The target is the bacterial CRISPR-associated endoribonuclease Cas2.

Target sequence: MARRRHLIAYDIADERRLRRVVKVMESYGERLQYSVFLCDMSPGGLARWRSEILDVIDLSVDSVVVIDVGSPGQEDLTVIGAPRTLPRSGAMIV

Starting nanobody binder, numbered sequentially rather than by an antibody scheme: QVQLVESGGGLVQAGGSLRLSCTASGRSISSLIMAWFRQAPGKEREFLATVDGSRGSTYYMDSVKGRFTISRDKGKNTVYLQMDSLKPEDTAVYYCTAIDLSRGPSVYWGQGTQVTVSS

The two are predicted to dock like this:
Amino acid sequence: MARRRHLIAYDIADERRLRRVVKVMESYGERLQYSVFLCDMSPGGLARWRSEILDVIDLSVDSVVVIDVGSPGQEDLTVIGAPRTLPRSGAMIV
Amino acid sequence: QVQLVESGGGLVQAGGSLRLSCTASGRSISSLIMAWFRQAPGKEREFLATVDGSRGSTYYMDSVKGRFTISRDKGKNTVYLQMDSLKPEDTAVYYCTAIDLSRGPSVYWGQGTQVTVSS
Repeated sequence: MARRRHLIAYDIADERRLRRVVKVMESYGERLQYSVFLCDMSPGGLARWRSEILDVIDLSVDSVVVIDVGSPGQEDLTVIGAPRTLPRSGAMIV
Repeated sequence: QVQLVESGGGLVQAGGSLRLSCTASGRSISSLIMAWFRQAPGKEREFLATVDGSRGSTYYMDSVKGRFTISRDKGKNTVYLQMDSLKPEDTAVYYCTAIDLSRGPSVYWGQGTQVTVSS
């Protein structure tokens, strides 16, 4: 499966969890800034990354956003009347 | 709820400059991570640059580093993309993006502004 580029941003409320999140992120991609990474991952890699992150974060207080870069042919599958050139986020779909 | 409106696109000759604006409403850009993307016809969307609204730190992809500058004006709740030394390859629709990492995280996209660089 081809790798896709993901922009991943996070807000981790605890310093110990933050350090653990950063270690995970560093194994998957490049740090762009304090809480933003760029990760090129296959679908299997993304699934593995998600499992590792879910083992570390506290969903009641931590937030993670994943944006798949460029999927214009992906219908994003619920589009009604949306601009054809504006892709849907892979992580947060309305 | 965040609304984003891009402006400043247009037709420019190669070697020229444009400044794109993205004005946010609903949230202060100080609480957001703001980013610029572009999409040329028939190509996948390309991430260009980002600025952390709270810390002010920036990052640029190699394709635009040295030519494009992202900045912000908190008073106008606006993020800018200054594009210098424009090339025909920069022709695309440019999109502003806001990433809100508060509880119930969300990603917001503008409608885009067209930039056309003629040779």

Every structure and binding outcome here is a computed prediction, not a laboratory measurement.

Should the binder with S57T and I99F be considered a gain-of-binding variant? No, it is predicted to lose much of its binding. In the starting binder, Ile99 of CDR3 rests on the target's strand residues Val65 and Ile67, while Ser57 of CDR2 only grazes target Gln33. The variant cannot be placed reliably on Cas2. A phenyl ring may be too bulky at position 99, though either mutation could be responsible, and both are dropped.

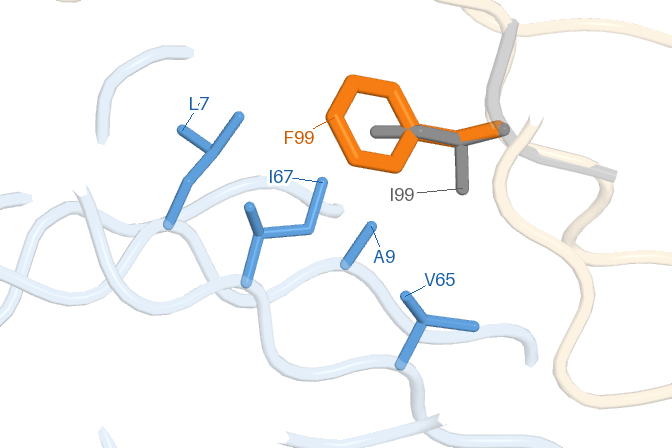
I99F laid onto the earlier pose, with the old side chain gray, the new one orange, and target Leu7, Ala9, Val65 and Ile67 blue. Only one of the repeated predictions is pictured each time, with dashes for its possible hydrogen bonds; only those that persist from model to model count as bonds in the text.

What is the expected effect of D52I, T58I and Y59R? They are expected to diminish binding greatly and are discarded. The binder's Tyr59 lies against target Leu32, while its Asp52 and Thr58 hardly reach target Gln33. Charged arginine is plausibly a poor partner for leucine, but with no dependable model of the new complex, that remains a guess.

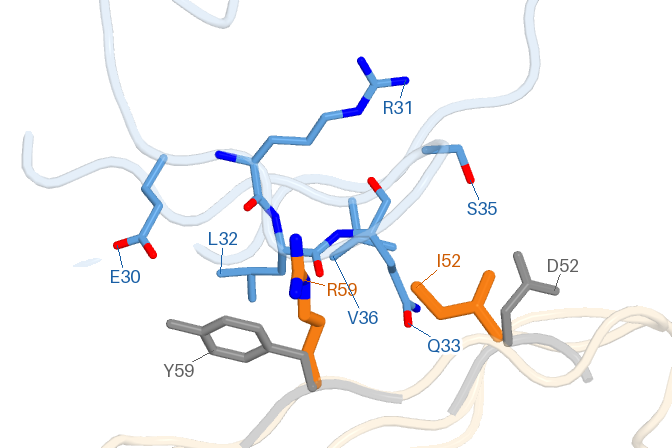
Y59R and D52I laid onto the earlier pose, near target Glu30, Leu32, Gln33 and Val36.

Do D52E and L101H affect how the binder binds the target? They seem to: predicted binding weakens sharply, so neither is kept. The binder's Leu101 nestles among target Ala9, Tyr10, Asp11 and Val65, and its backbone hydrogen-bonds to target Ser63. The variant finds no convincing position. Polar histidine may suit this partly hydrophobic patch poorly, although this step cannot separate it from the longer acid at 52.

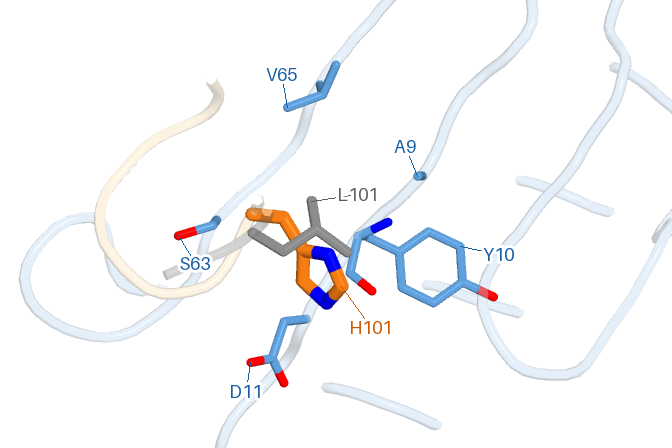
L101H laid onto the earlier pose, among target Ala9, Tyr10, Asp11, Ser63 and Val65.

Would you expect S57N and P105F to help the binder engage the target? No, they are predicted to hinder it severely and are set aside. Pro105 in CDR3 sits against target Ser63 and Val65, and the variant's placement is uncertain. Phenylalanine adds bulk and removes proline's backbone constraint, which could reshape the loop. The larger side chain at binder position 57 may also contribute.

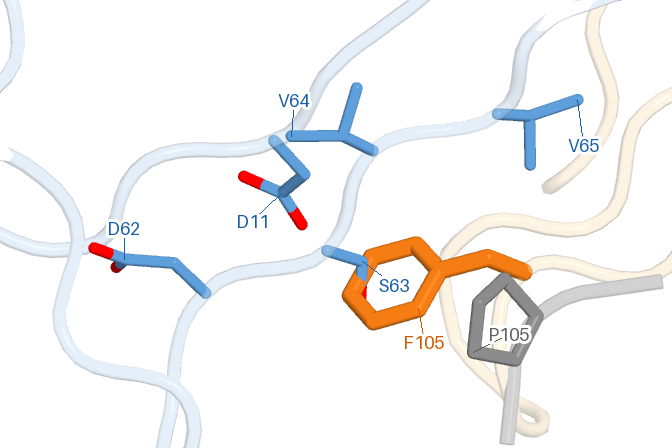
P105F laid onto the earlier pose, beside target Ser63, Val64 and Val65.

Do D52E and Y59F amount to a gain in binding? No, predicted binding is about the same, and the starting design remains the parent sequence. The pose shifts, and the binder's Glu52 meets target Gln33 and Tyr34, hydrogen-bonding to the backbone of Tyr34 and Ser35 without evident net benefit. Its Phe59 still touches target Leu32, suggesting that the ring matters more than the hydroxyl. Since D52E is tolerated here, L101H becomes the likelier cause of their earlier joint loss.

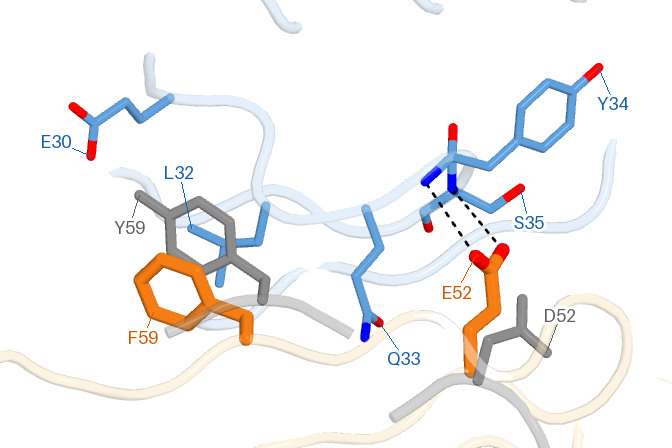
D52E and Y59F with target Glu30, Leu32, Gln33, Tyr34 and Ser35.

In short, what should D52H and Y108D do to binding? They are expected to enhance it, and both enter the parent sequence. Where Asp52 only brushed target Gln33, the binder's His52 makes a backbone hydrogen bond to it and leans on target Tyr34. The pose shifts, adding hydrogen bonds from binder Arg45 to the backbone of target Ser71 and from binder Ser57 to Gln33. Binder position 108 has no lasting contact before or after, but an indirect contribution remains possible.

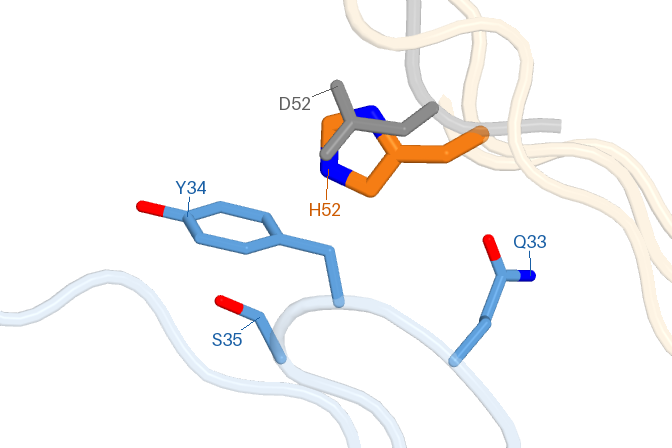
D52H beside target Gln33, Tyr34 and Ser35.

Can you tell whether R55Y, Y59I and P105V affect binding? They appear to: modelled binding is far weaker, and the parent sequence stands. There, binder Arg55 lies along target Tyr34 and hydrogen-bonds to it, Tyr59 covers target Leu32, and Pro105 meets target Ser63 and Val79. With all three replaced, no trustworthy arrangement emerges, and the blame cannot be divided.

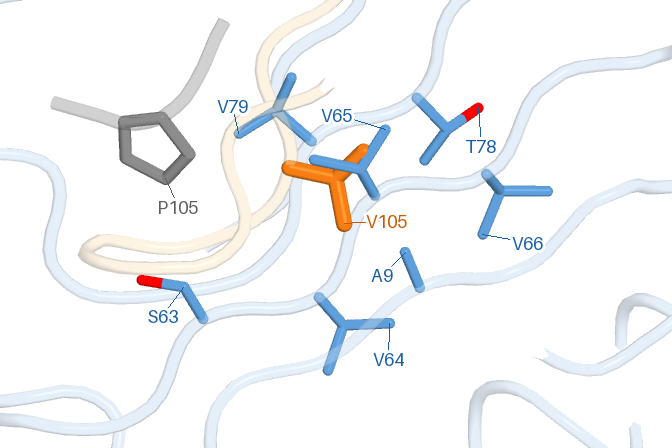
P105V laid onto the earlier pose, near target Ser63, Val65 and Val79.

Would I29V, V51Y and T97L help the binder engage Cas2? Yes, they are predicted to help, and all are carried forward. In CDR3, Thr97 scarcely reached target Ile67, whereas the longer, nonpolar Leu97 settles against it. Binder position 29 stays off the target, and 51 still only skims target Gln33. Elsewhere, binder Phe47 gains target Leu38 and Ile99 gains target Ala9, while Arg45 loses its bond to target Ser71. Leu97 offers the most direct explanation, though it is not tested alone.

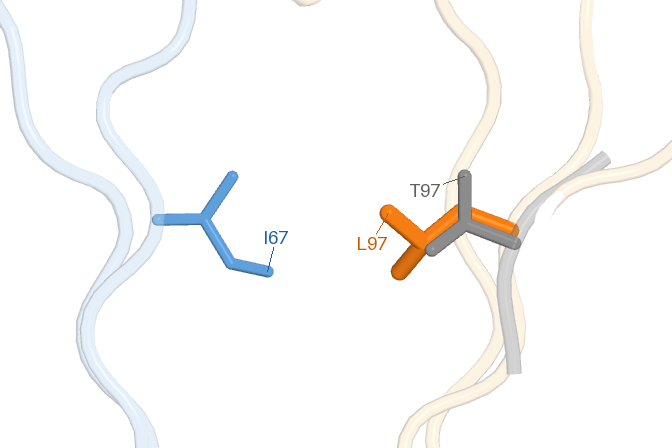
T97L beside target Ile67.

Should Y51S, S57N and L101S together count as a gain-of-binding variant? No, the computed loss is large, and they are rejected. The binder's Ser101 makes a backbone hydrogen bond to target Ser63 but gives up leucine's packing against Ala9, Tyr10, Asp11 and Val65. Its Asn57 touches target Gln33 without serine's hydrogen bond, and its Leu97 leaves target Ile67. A small polar residue at 101 probably leaves too much surface uncovered.

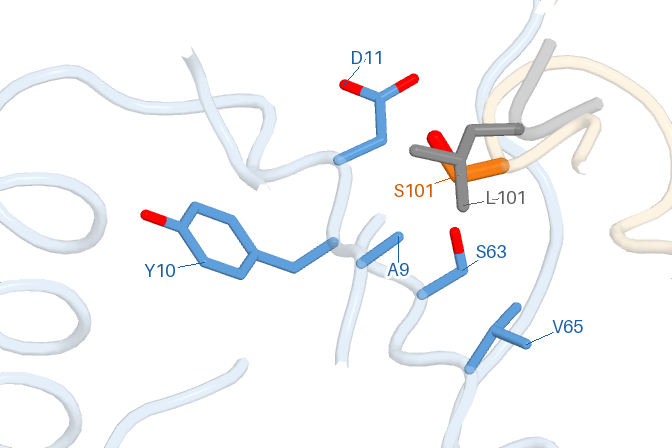
L101S among target Ala9, Tyr10, Asp11, Ser63 and Val65.

What effect would you anticipate from H52D and L101F? They are expected to enhance binding, and both join the parent sequence. The binder's Phe101 keeps leucine's target partners and also presses against Ser63, so its broad ring may fill the patch better. The restored Asp52 largely lets go of target Tyr34, suggesting that histidine is dispensable here. Binder Thr50 and Ser57 gain backbone hydrogen bonds to target Gln33, in Thr50's case replacing an earlier hydrogen bond.

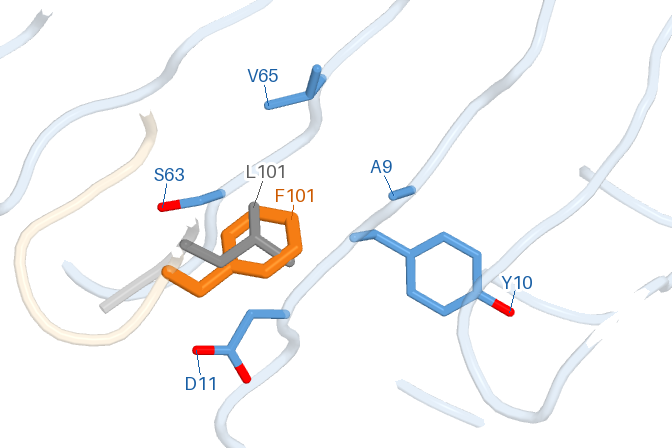
L101F among target Ala9, Tyr10, Asp11, Ser63 and Val65.

Do Y59L and F101L alter how the binder holds the target? They seem to: predicted binding falls steeply, so neither stays. The binder's Leu59 still meets target Leu32 but cannot make the hydrogen bond that Tyr59 now offers target Glu30. Its Leu101 loses the ring's contact with target Ser63. The pose also shifts, costing binder Ser57 its backbone bond to target Gln33. Leucine appears to be an inadequate substitute for at least one of these rings.

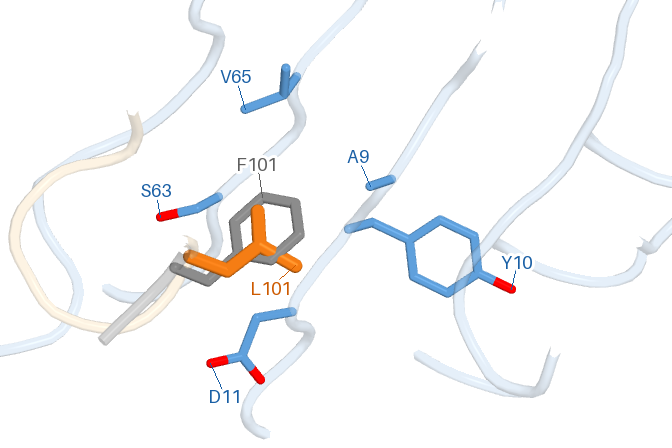
F101L among target Ala9, Tyr10, Asp11, Ser63 and Val65.

Would you expect F101V and G104L to aid engagement? No, they are predicted to hinder it greatly and are dropped. The binder's short Val101 reaches target Ala9, Tyr10 and Asp11 but no longer Ser63 or Val65. Its Leu104, like the glycine before, only grazes target Pro83. Binder Leu97 parts from target Ile67, and a new backbone hydrogen bond from binder Ser102 to Ser63 apparently cannot offset the lost packing.

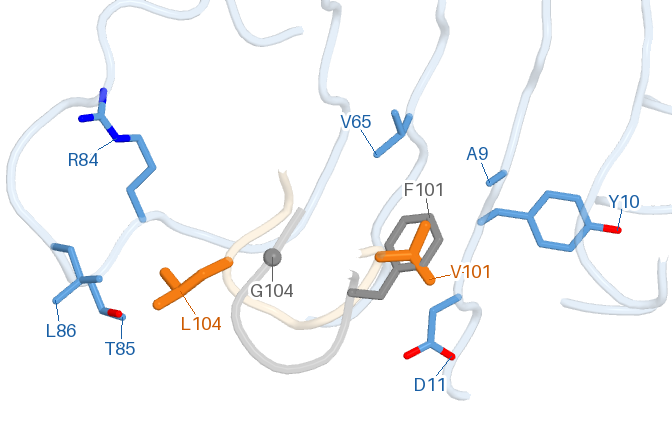
F101V and G104L with target Ala9, Tyr10, Asp11, Val65 and Arg84 to Leu86.

Is the combination of D52I, S57V and I99V a gain for binding? No, it brings a large predicted loss and is discarded. The binder's Val99 touches target Val65 instead of Ala9 and Ile67. Its Ile52 gains packing with target Gln33 and Val36, but binder positions 57 and 50 lose their hydrogen bonds to Gln33. Binder Tyr59 also loses target Glu30, and Phe47 loses target Leu38. Nonpolar contact seems a poor exchange for the polar network around Gln33.

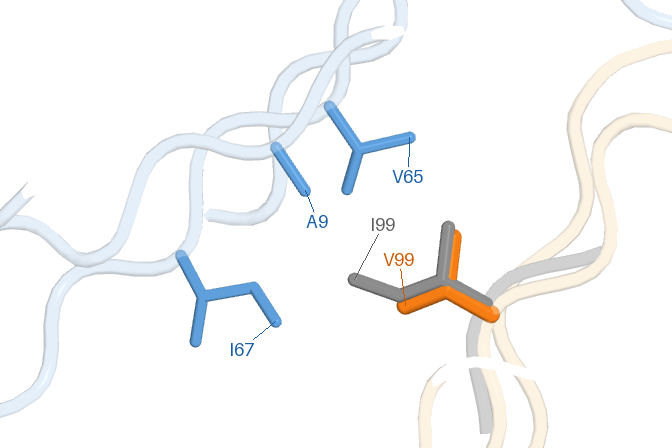
I99V beside target Ala9, Val65 and Ile67.

Briefly, what should R103Q and D108E do to binding? They are expected to have essentially no effect, so the parent sequence is unchanged. The binder's Arg103 only brushes target Pro83, Gln103 has no persistent contact, and neither acid at 108 engages the target steadily. These positions probably tolerate the mutations because they contribute so little to the interface.

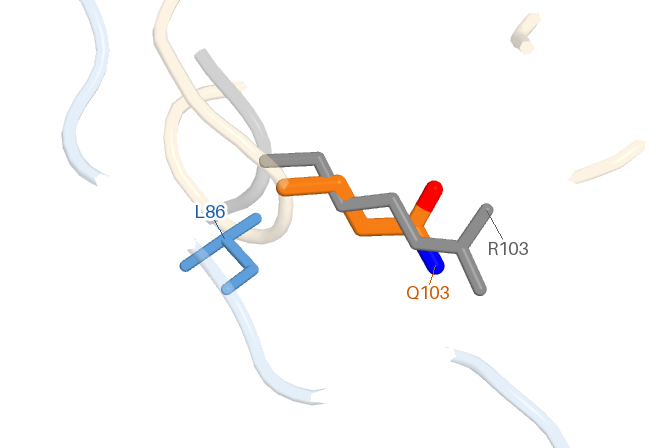
R103Q with target Leu86.

Do I99F, F101S and R103S make a difference to binding? They seem to: computed binding is much weaker, and none is retained. The binder's Ser101 keeps only a faint touch on target Asp11. Its Phe99 adds target Val65 to Ala9 and Ile67, but its Val107 loses Ile67, and Ser103 stays peripheral near target Arg84. Vacating the patch under 101 is the likeliest cause, in line with the other small residues tried there.

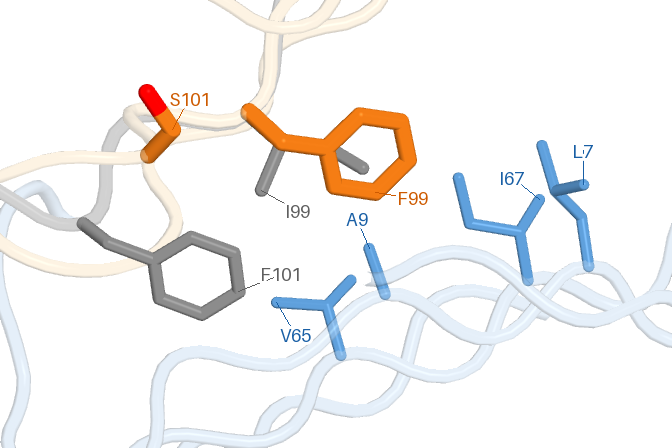
F101S and I99F, with the old binder laid onto the new pose, near target Leu7, Ala9, Val65 and Ile67.

Might G104L and V107T help the binder engage the target? No, modelled engagement suffers badly, and both are left behind. The binder's Val107 spans target Val65 and Ile67, whereas Thr107 keeps only Ile67, which binder Leu97 no longer reaches. Leu104 finds no stable partner. A hydroxyl may be unwelcome on this hydrophobic strand. However, both G104L variants lose the Leu97 contact, so CDR3 may also need glycine's flexibility.

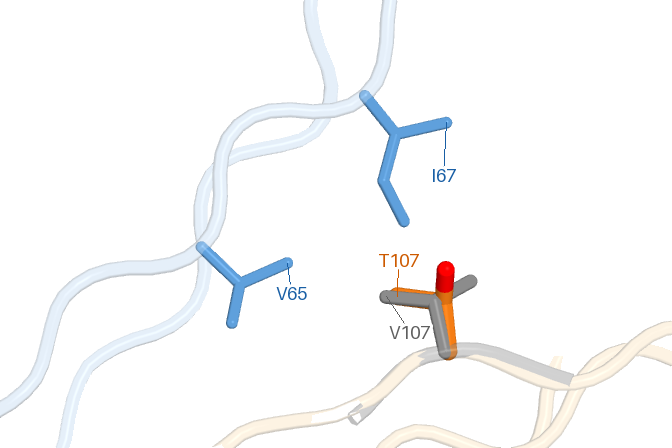
V107T, with the old binder laid onto the new pose, beside target Val65 and Ile67.

Should T50Y, R55V and P105Y be considered a gain-of-binding combination? No, predicted binding drops heavily, and the parent sequence stays. There, binder Thr50 holds target Gln33 through packing and a backbone hydrogen bond, Arg55 rests on target Tyr34, and Pro105 meets target Ser63. The variant cannot be positioned with any certainty, so crowding by the tyrosines is only a possibility.

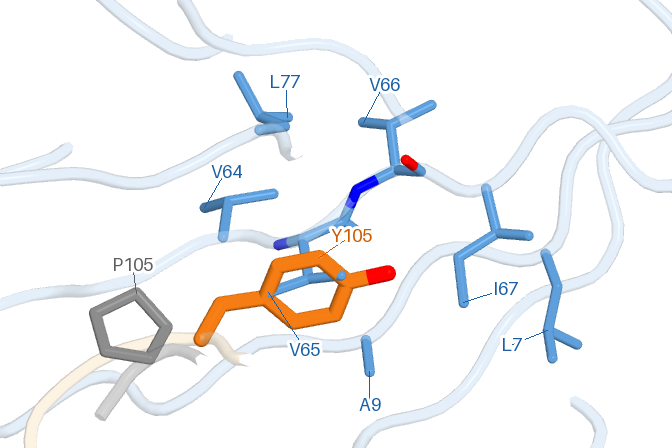
P105Y laid onto the earlier pose, near target Leu7, Ala9, Val65 and Ile67.

The best design overall carries I29V, V51Y, T97L, L101F and Y108D. It is predicted to bind far better than the start, with a confidently modelled interface.

Its sequence is: QVQLVESGGGLVQAGGSLRLSCTASGRSVSSLIMAWFRQAPGKEREFLATYDGSRGSTYYMDSVKGRFTISRDKGKNTVYLQMDSLKPEDTAVYYCLAIDFSRGPSVDWGQGTQVTVSS

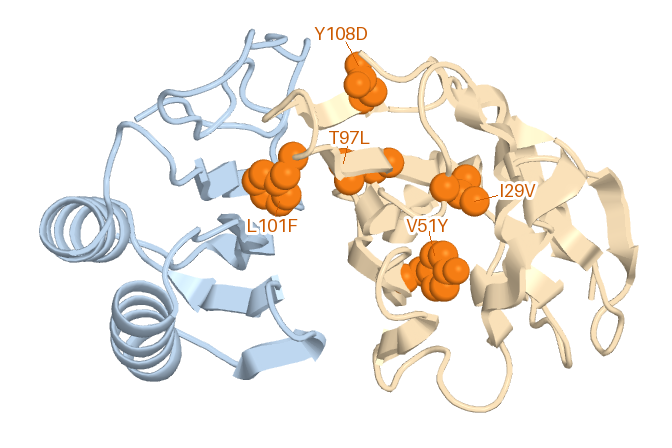
The whole final complex, with the target pale blue, the binder pale orange, and side chains that differ from the start as orange spheres.

What, then, does Cas2 want from a binder? The predictions favor hydrophobic coverage of its strands by CDR3, although every step combines mutations, so individual preferences are inferred. Binder position 101 does best with a large nonpolar side chain, preferably phenylalanine, over target Ala9, Tyr10, Asp11, Ser63 and Val65. The binder's aliphatic Leu97, Ile99 and Val107 gather around target Ile67.

In CDR2, the predictions favor an aromatic residue at 59 against target Leu32, and small polar Thr50 and Ser57 hydrogen-bonding to target Gln33, with Arg55 beside target Tyr34. Other binder contacts go untested: Ile33 with target Val36, and the framework's Phe37, Phe47 and Met61 across target Leu7, Leu32, Leu38 and Val69. Likewise untested are binder Glu44, in a salt bridge with target Arg4, and Arg45, bonded to the backbone of target Val69.

Binder positions 52, 103 and 108 appear to accept some polar alternatives. The predictions argue against small or polar residues at 101, nonaromatic ones at 59, resizing Ile99, making 107 polar, and replacing Ser57, Gly104 or Pro105 with anything bulkier.